Interviewer: The target is dual specificity protein phosphatase 23 from Unionidae: MASSSSKMPKNFSWVIDERLCGMGFPGQCENIMYLLENNVKCLISLSPEREPPVQDFKDLDFIPVKVLDFTPPSQEQIDHCLEVISKANIEGKAVGVHCAHGQGRTGTVLACYLVKFLNYSAKDAIQKIRLLRPGSIETSEQEQAIRDFDKRIHSPTD

The starting minibinder is: NKKSKKERRKIRKALNNLQAAALEAFFAARKLLKKSGASKKTIDKLVKAFVKLEKAIEELLKKQ

The two are predicted to dock like this:
């Protein structure tokens, strides 16, 4: 413990300072230490294939939302992720979102956050996330999921 | 339910705008209260009230 130091996960960056970040798979215990040191006390995991080493870190809320690689999260999964983010932020915790590389699936969720909570259009949210996190939102299906989300939340449910 | 689609769209837009603005105001206020030394109990009361507001907004959005 005293000789261990934290290590930033690959492709880590803040999208909203102190509240929301994205990253690739945080596969080392030192990555989890880094998250906790930066008040990232909630971690949304979008990759089904591996669980990060969260077992020994009781202060971290671990939220698996399993999305097949190169596919978008479903509209229900997007809603769930955004609810987790806002609830954790209201409780004073920053939230991290990861997948394998922190690009496609992660970028999709992050863009939808901008659409819902910062009044971005889908087009502007995609552009913003790609500017902040190069390589984000890897497929046309992921882009379409963000456009569908934007349309859905601004249209009546019927 | 009996409201027009156009009317429901207006209500959704207003609720989405309220939610976004309320969240930003809440985060700003909590940050300042913490810096000013407000007690955990005081901040927790604000958090509880805000959670109720957020739930109400989300429930109304589901109905539109």
């Amino acid at each position: 413990m005293a000789s261990s130091s934290s290590k930033m996960p690959k492709n880590f960056s803040w999208v909203i300072d102190e509240r929301l970040c994205g990253m690739g798979f945080p596969g080392q215990c030192e990555n989890i230490m880094y998250l906790l040191e930066n008040n990232v006390k909630c971690l949304i995991s979008l990759s089904p294939e591996r669980e990060p080493p969260v077992q020994d870190f009781k202060d971290l809320d671990f939220i698996p939302v399993k999305v097949l690689d190169f596919t978008p999260p479903s509209q229900e999964q997007i809603d769930h992720c955004l609810e987790v983010i806002s609830k954790a932020n209201i409780e004073g915790k920053a939230v991290g979102v990861h997948c394998a590389h922190g690009q496609g699936r992660t970028g999709t969720v992050l863009a939808c956050y901008l659409v819902k909570f910062l009044n971005y259009s889908a087009k502007d949210a995609i552009q913003k996330i790609r500017l902040l996190r190069p390589g984000s939102i890897e497929t046309s299906e992921q882009e379409q999921a963000i456009r569908d989300f934007d349309k859905r939340i601004h249209s009546p449910t019927d | 339910n009996k409201k027009s689609k156009k009317e429901r769209r207006k209500i959704r837009k207003a609720l989405n705008n309220l939610q976004a603005a309320a969240l930003e105001a809440f985060f700003a206020a909590r940050k300042l209260l913490k810096k000013s030394g407000a007690s955990k109990k005081t901040i927790d009361k604000l958090v509880k009230a805000f959670v109720k507001l957020e739930k109400a907004i989300e429930e109304l959005l589901k109905k539109q």

Designer: Every structure and binding outcome here comes from prediction rather than measurement.

Interviewer: What happens in the first trial, L23Y/F50Y, with one replacement on each binder helix?

Designer: Predicted binding is reduced. Y23 leaves the target's I90, keeps touching its F117 and hydrogen-bonds to its Y113. Y50 stays against I90, where a hydroxyl may suit the hydrophobic surface poorly, but this trial cannot separate the replacements. The starting design remains the reference, the best so far.

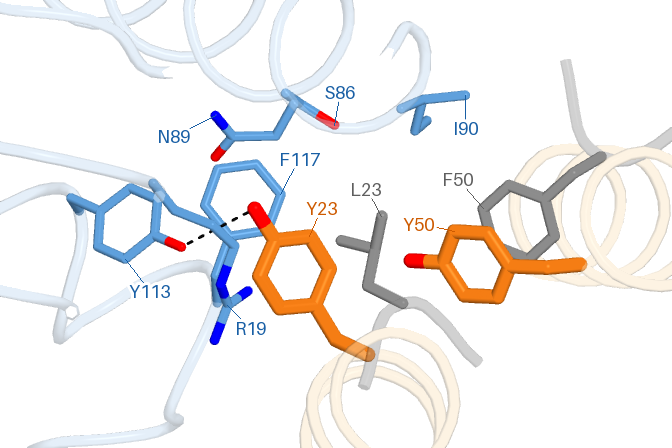
L23Y/F50Y near target I90, Y113 and F117, with old side chains gray, new ones orange and target residues blue. The close-ups each come from a single predicted structure, whose polar contacts are dashed; the text goes by what most predictions agree on, which may be fewer bonds.

Interviewer: And F26Y/K31R, both on the first helix?

Designer: The pair is inferior by the score. R31 preserves the salt bridge to target E18, and Y26 adds a hydrogen bond to the target backbone at I90. However, binder R30 loses its bonds to that backbone at N89 and I90, possibly a poor exchange.

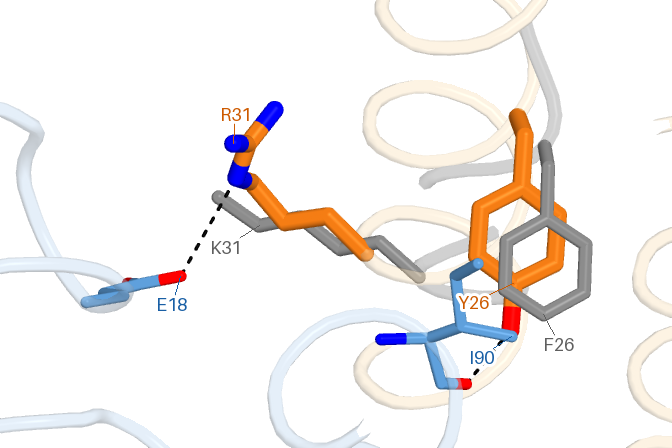
F26Y/K31R with target E18 and I90.

Interviewer: What about L23Y alone?

Designer: Predicted affinity is higher, making this the reference. The ring lies against target S86 and F117, whereas leucine touched I90 and F117. Binder R12 and N16 also reach target H154, and binder A20 meets target L118. In hindsight, F50Y looks like the earlier liability.

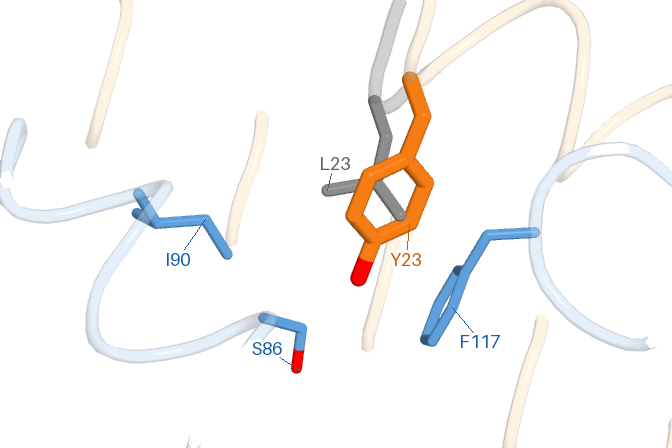
L23Y with target S86, I90 and F117.

Interviewer: How does F27Y fare?

Designer: It is less likely to bind, by the model. Either ring rests on target R19 and N89, so the contacts do not explain the decline. Perhaps the hydroxyl sheds water without finding a partner.

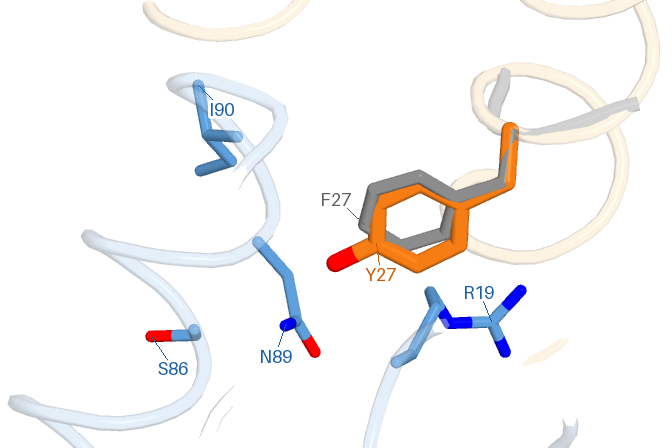
F27Y with target R19, S86, N89 and I90.

Interviewer: What does E58H do on the second helix?

Designer: Predicted binding is sharply reduced. Glutamate forms a salt bridge with target K116, while histidine makes no lasting contact. Losing the negative charge beside that lysine is a plausible cause.

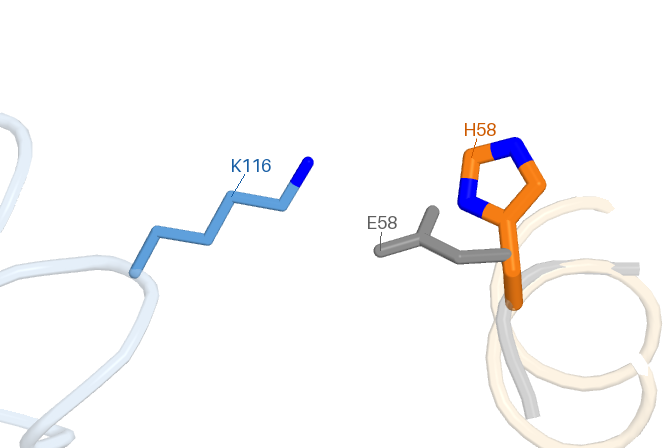
E58H with target K116.

Interviewer: Back on the first helix, what of F27L?

Designer: It is far inferior by the score, and the model cannot place the binder reliably. Leucine is still hydrophobic, but probably cannot match the broad, flat face that phenylalanine offers target R19 and N89.

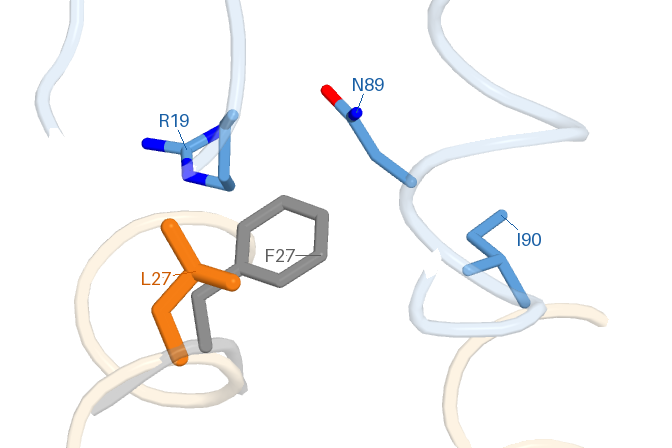
F27L, laid onto the earlier design's pose, with target R19, N89 and I90.

Interviewer: Next is R8K/R30E.

Designer: Predicted affinity is much lower, again without a dependable pose. In the reference, binder R8 touches target P156 and bonds to the backbone of T157, while binder R30 bonds to the target backbone at N89 and I90. Glutamate cannot donate such hydrogen bonds, which makes R30E suspect, though R8K may contribute.

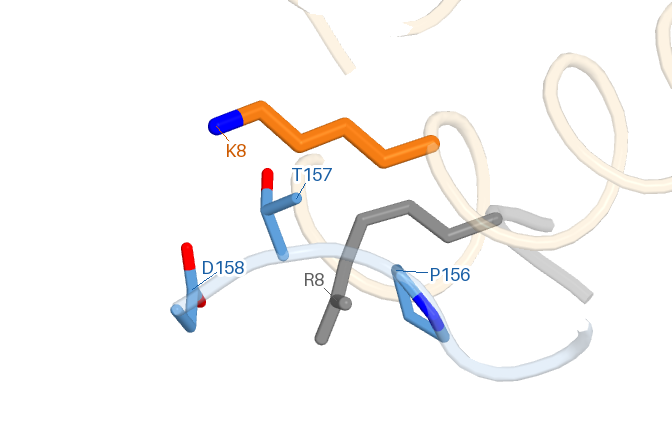
R8K with target P156, T157 and D158.

Interviewer: And K31Q?

Designer: Predicted binding is reduced. The salt bridge to target E18 becomes a hydrogen bond from a neutral side chain, suggesting that the charge itself is useful.

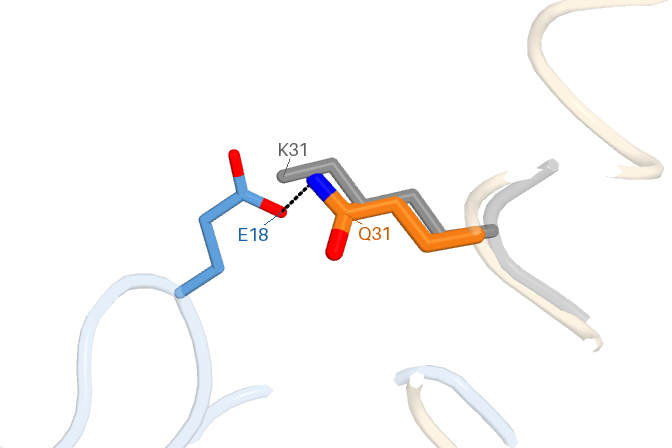
K31Q with target E18.

Interviewer: What comes of Q19R in the binder?

Designer: It is superior by the score and becomes the reference. Glutamine only grazes target K116 and F117, whereas the longer arginine lies along K116 and hydrogen-bonds to its backbone. That apparently outweighs bringing two positive charges together. Binder K5 also gains contact with target P156.

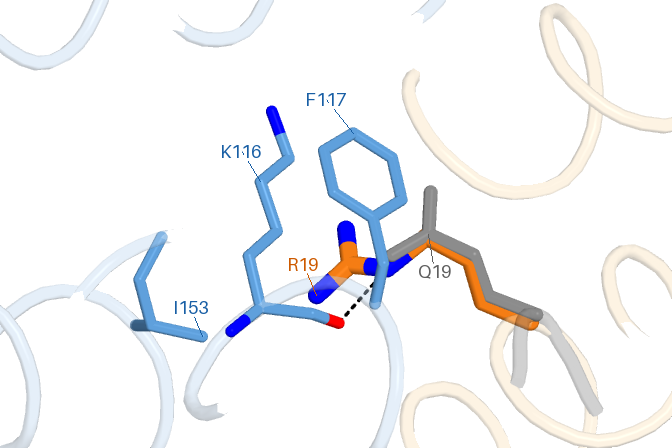
Q19R with target K116, F117 and I153.

Interviewer: How does F27L/F50H compare?

Designer: It is far less likely to bind, by the model. L27 still touches target R19 and N89, and H50 still touches target I90. Binder Y23 gains hydrogen bonds, while binder R30 loses its bond to N89. F27L already fares badly alone, so the effect of F50H is unclear.

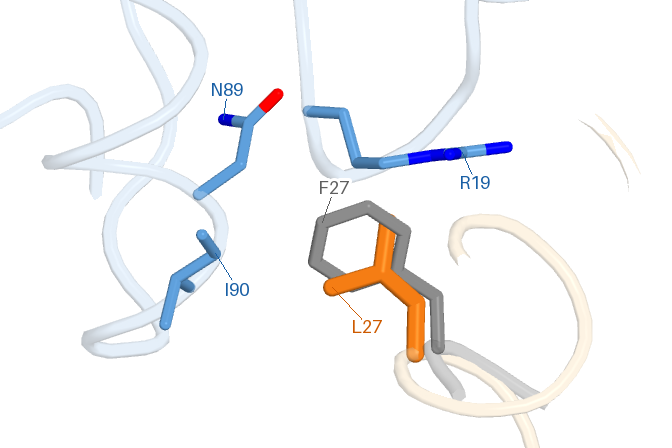
F27L with target R19, N89 and I90.

Interviewer: What about R9Y/V47T, one on each helix?

Designer: Predicted binding is improved, and both carry forward in the reference. Y9 contacts target P156, as the arginine did, and aromatic rings often sit well on proline. Position 47 only brushes target I90 either way, and binder F26 loses contact there. Y9 is the more tempting explanation, but neither replacement is tested alone.

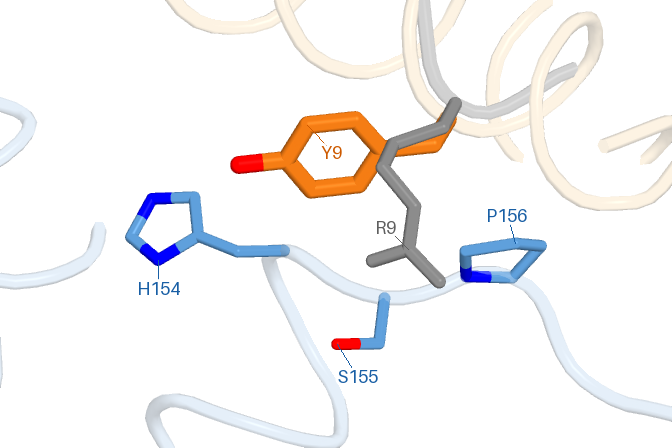
R9Y with target H154, S155 and P156.

Interviewer: And F27S?

Designer: Predicted affinity is far lower, and no reliable pose emerges. In this reference, F27 covers target R19, N89 and I90, a patch that serine is presumably too small to fill.

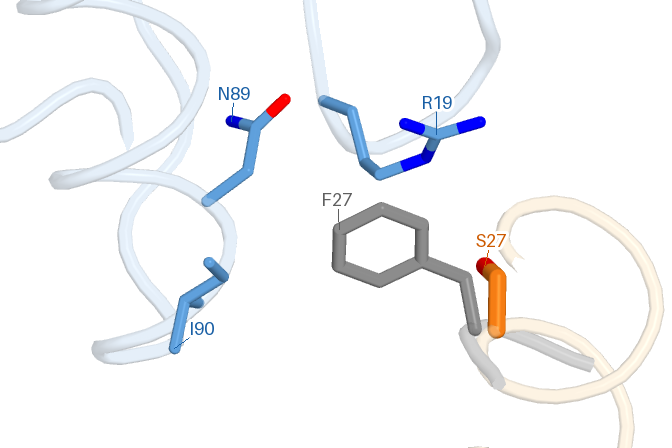
F27S, laid onto the earlier design's pose, with target R19, N89 and I90.

Interviewer: Then K5R/F27Q?

Designer: By the score it is much inferior. The binder shifts, leaving Q27 skimming target I16, D17 and R19, and R5 scarcely reaching the target's tail. Binder R30 gains a salt bridge to target E18, but binder R8, R12 and N16 lose contacts. Losing the ring fits the earlier results, although K5R is not isolated.

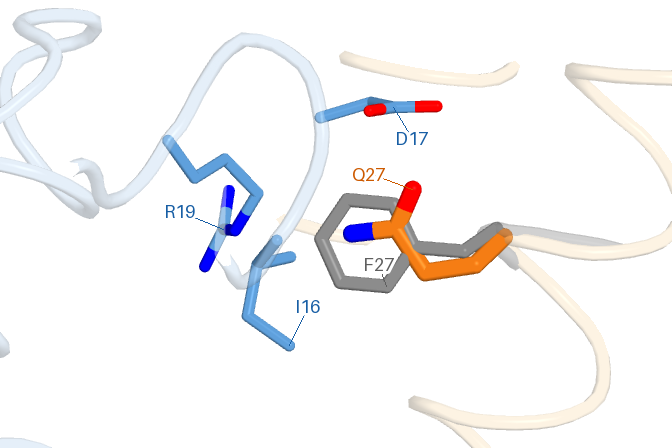
F27Q with target I16, D17 and R19, the old binder laid onto the new pose.

Interviewer: What does K5I do?

Designer: Predicted binding is essentially unchanged, so the reference keeps lysine. Both side chains lean on target P156, which suggests that this contact needs no charge.

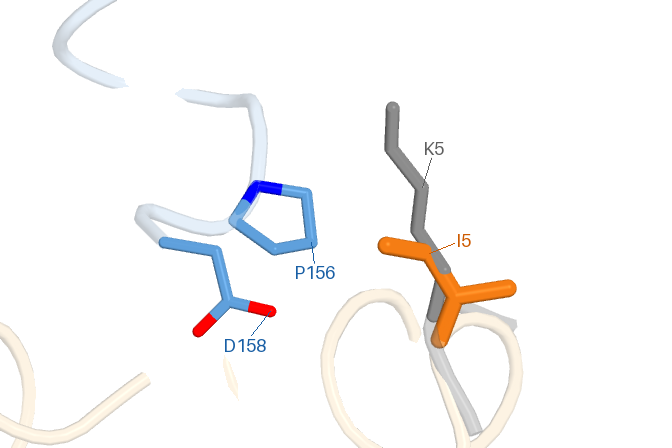
K5I with target P156 and D158.

Interviewer: How about R12K?

Designer: The two are about level by the score, and arginine stays. It bonds to the target backbone at I153, while lysine bonds at R152 and S155. Either long hydrogen-bond donor seems to serve.

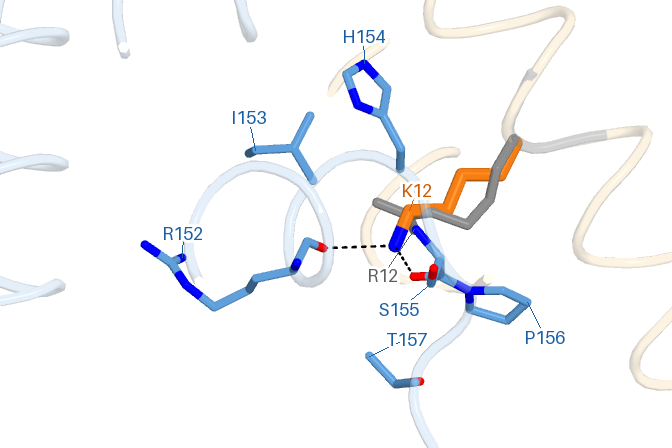
R12K with target R152 through T157.

Interviewer: And N17V?

Designer: Predicted affinity is about the same, so the reference stands. Valine gives up the hydrogen bond to target N119 and hardly meets that residue, so the bond seems dispensable.

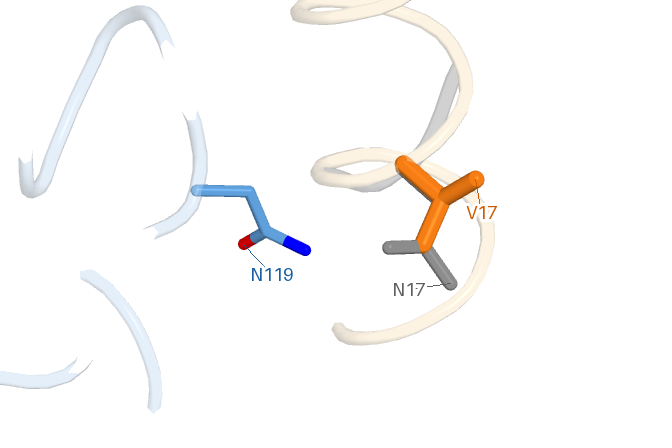
N17V with target N119.

Interviewer: What happens with R12K/R19L in the binder?

Designer: Predicted binding is reduced. K12 again bonds to the target backbone, but L19 loses the arginine's backbone bond to target K116 and its contacts with K116 and F117. Binder E58 regains its salt bridge to K116, evidently without compensating. Since R12K alone is neutral, R19L is the likely cause.

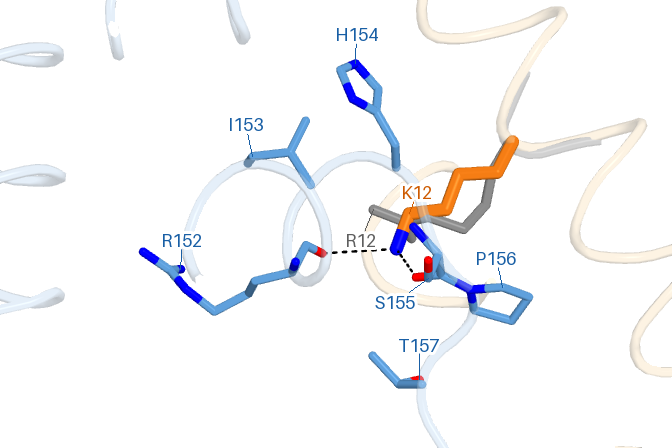
R12K with target R152 through T157.

Interviewer: Which design is best overall?

Designer: The one carrying R9Y/Q19R/L23Y/V47T. It has a confidently modelled interface and is far superior to the start by the score.

Its sequence is: NKKSKKERYKIRKALNNLRAAAYEAFFAARKLLKKSGASKKTIDKLTKAFVKLEKAIEELLKKQ

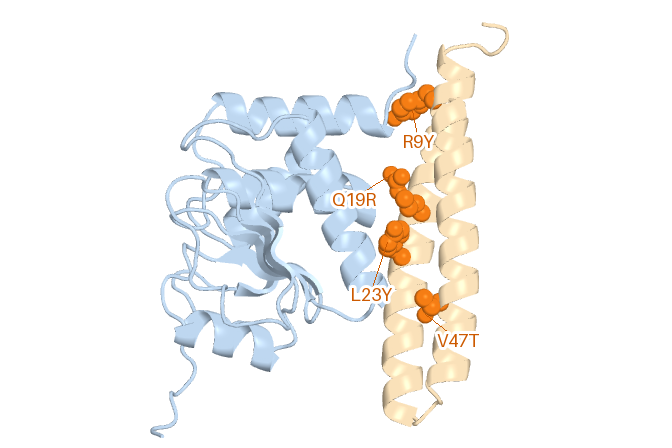
The final complex, target pale blue and binder pale orange, with side chains that differ from the start as orange spheres.

Interviewer: What does this target want from a binder?

Designer: The predictions favor a first helix that combines aromatic contacts with hydrogen bonds to the target's backbone. Phenylalanine at binder position 27 covers target R19, N89 and I90, and every variant replacing it fares worse, even with tyrosine. Tyrosine at binder 23 suits target S86 and F117, arginine at binder 19 reaches the backbone of target K116, and lysine at binder 31 pairs with target E18.

Less certainly, they favor keeping binder R30 against the target backbone, binder F50 on target I90, and binder R8 and Y9 beside target P156. Binder E58 is worth keeping too, although its salt bridge is absent from the final model. Binder positions 5, 12 and 17 tolerate the single replacements tried.

The predictions argue against smaller or more polar side chains at 27, leucine at 19, removing the charge at 31 or 58, and probably an acid at 30 or a polar ring at 50.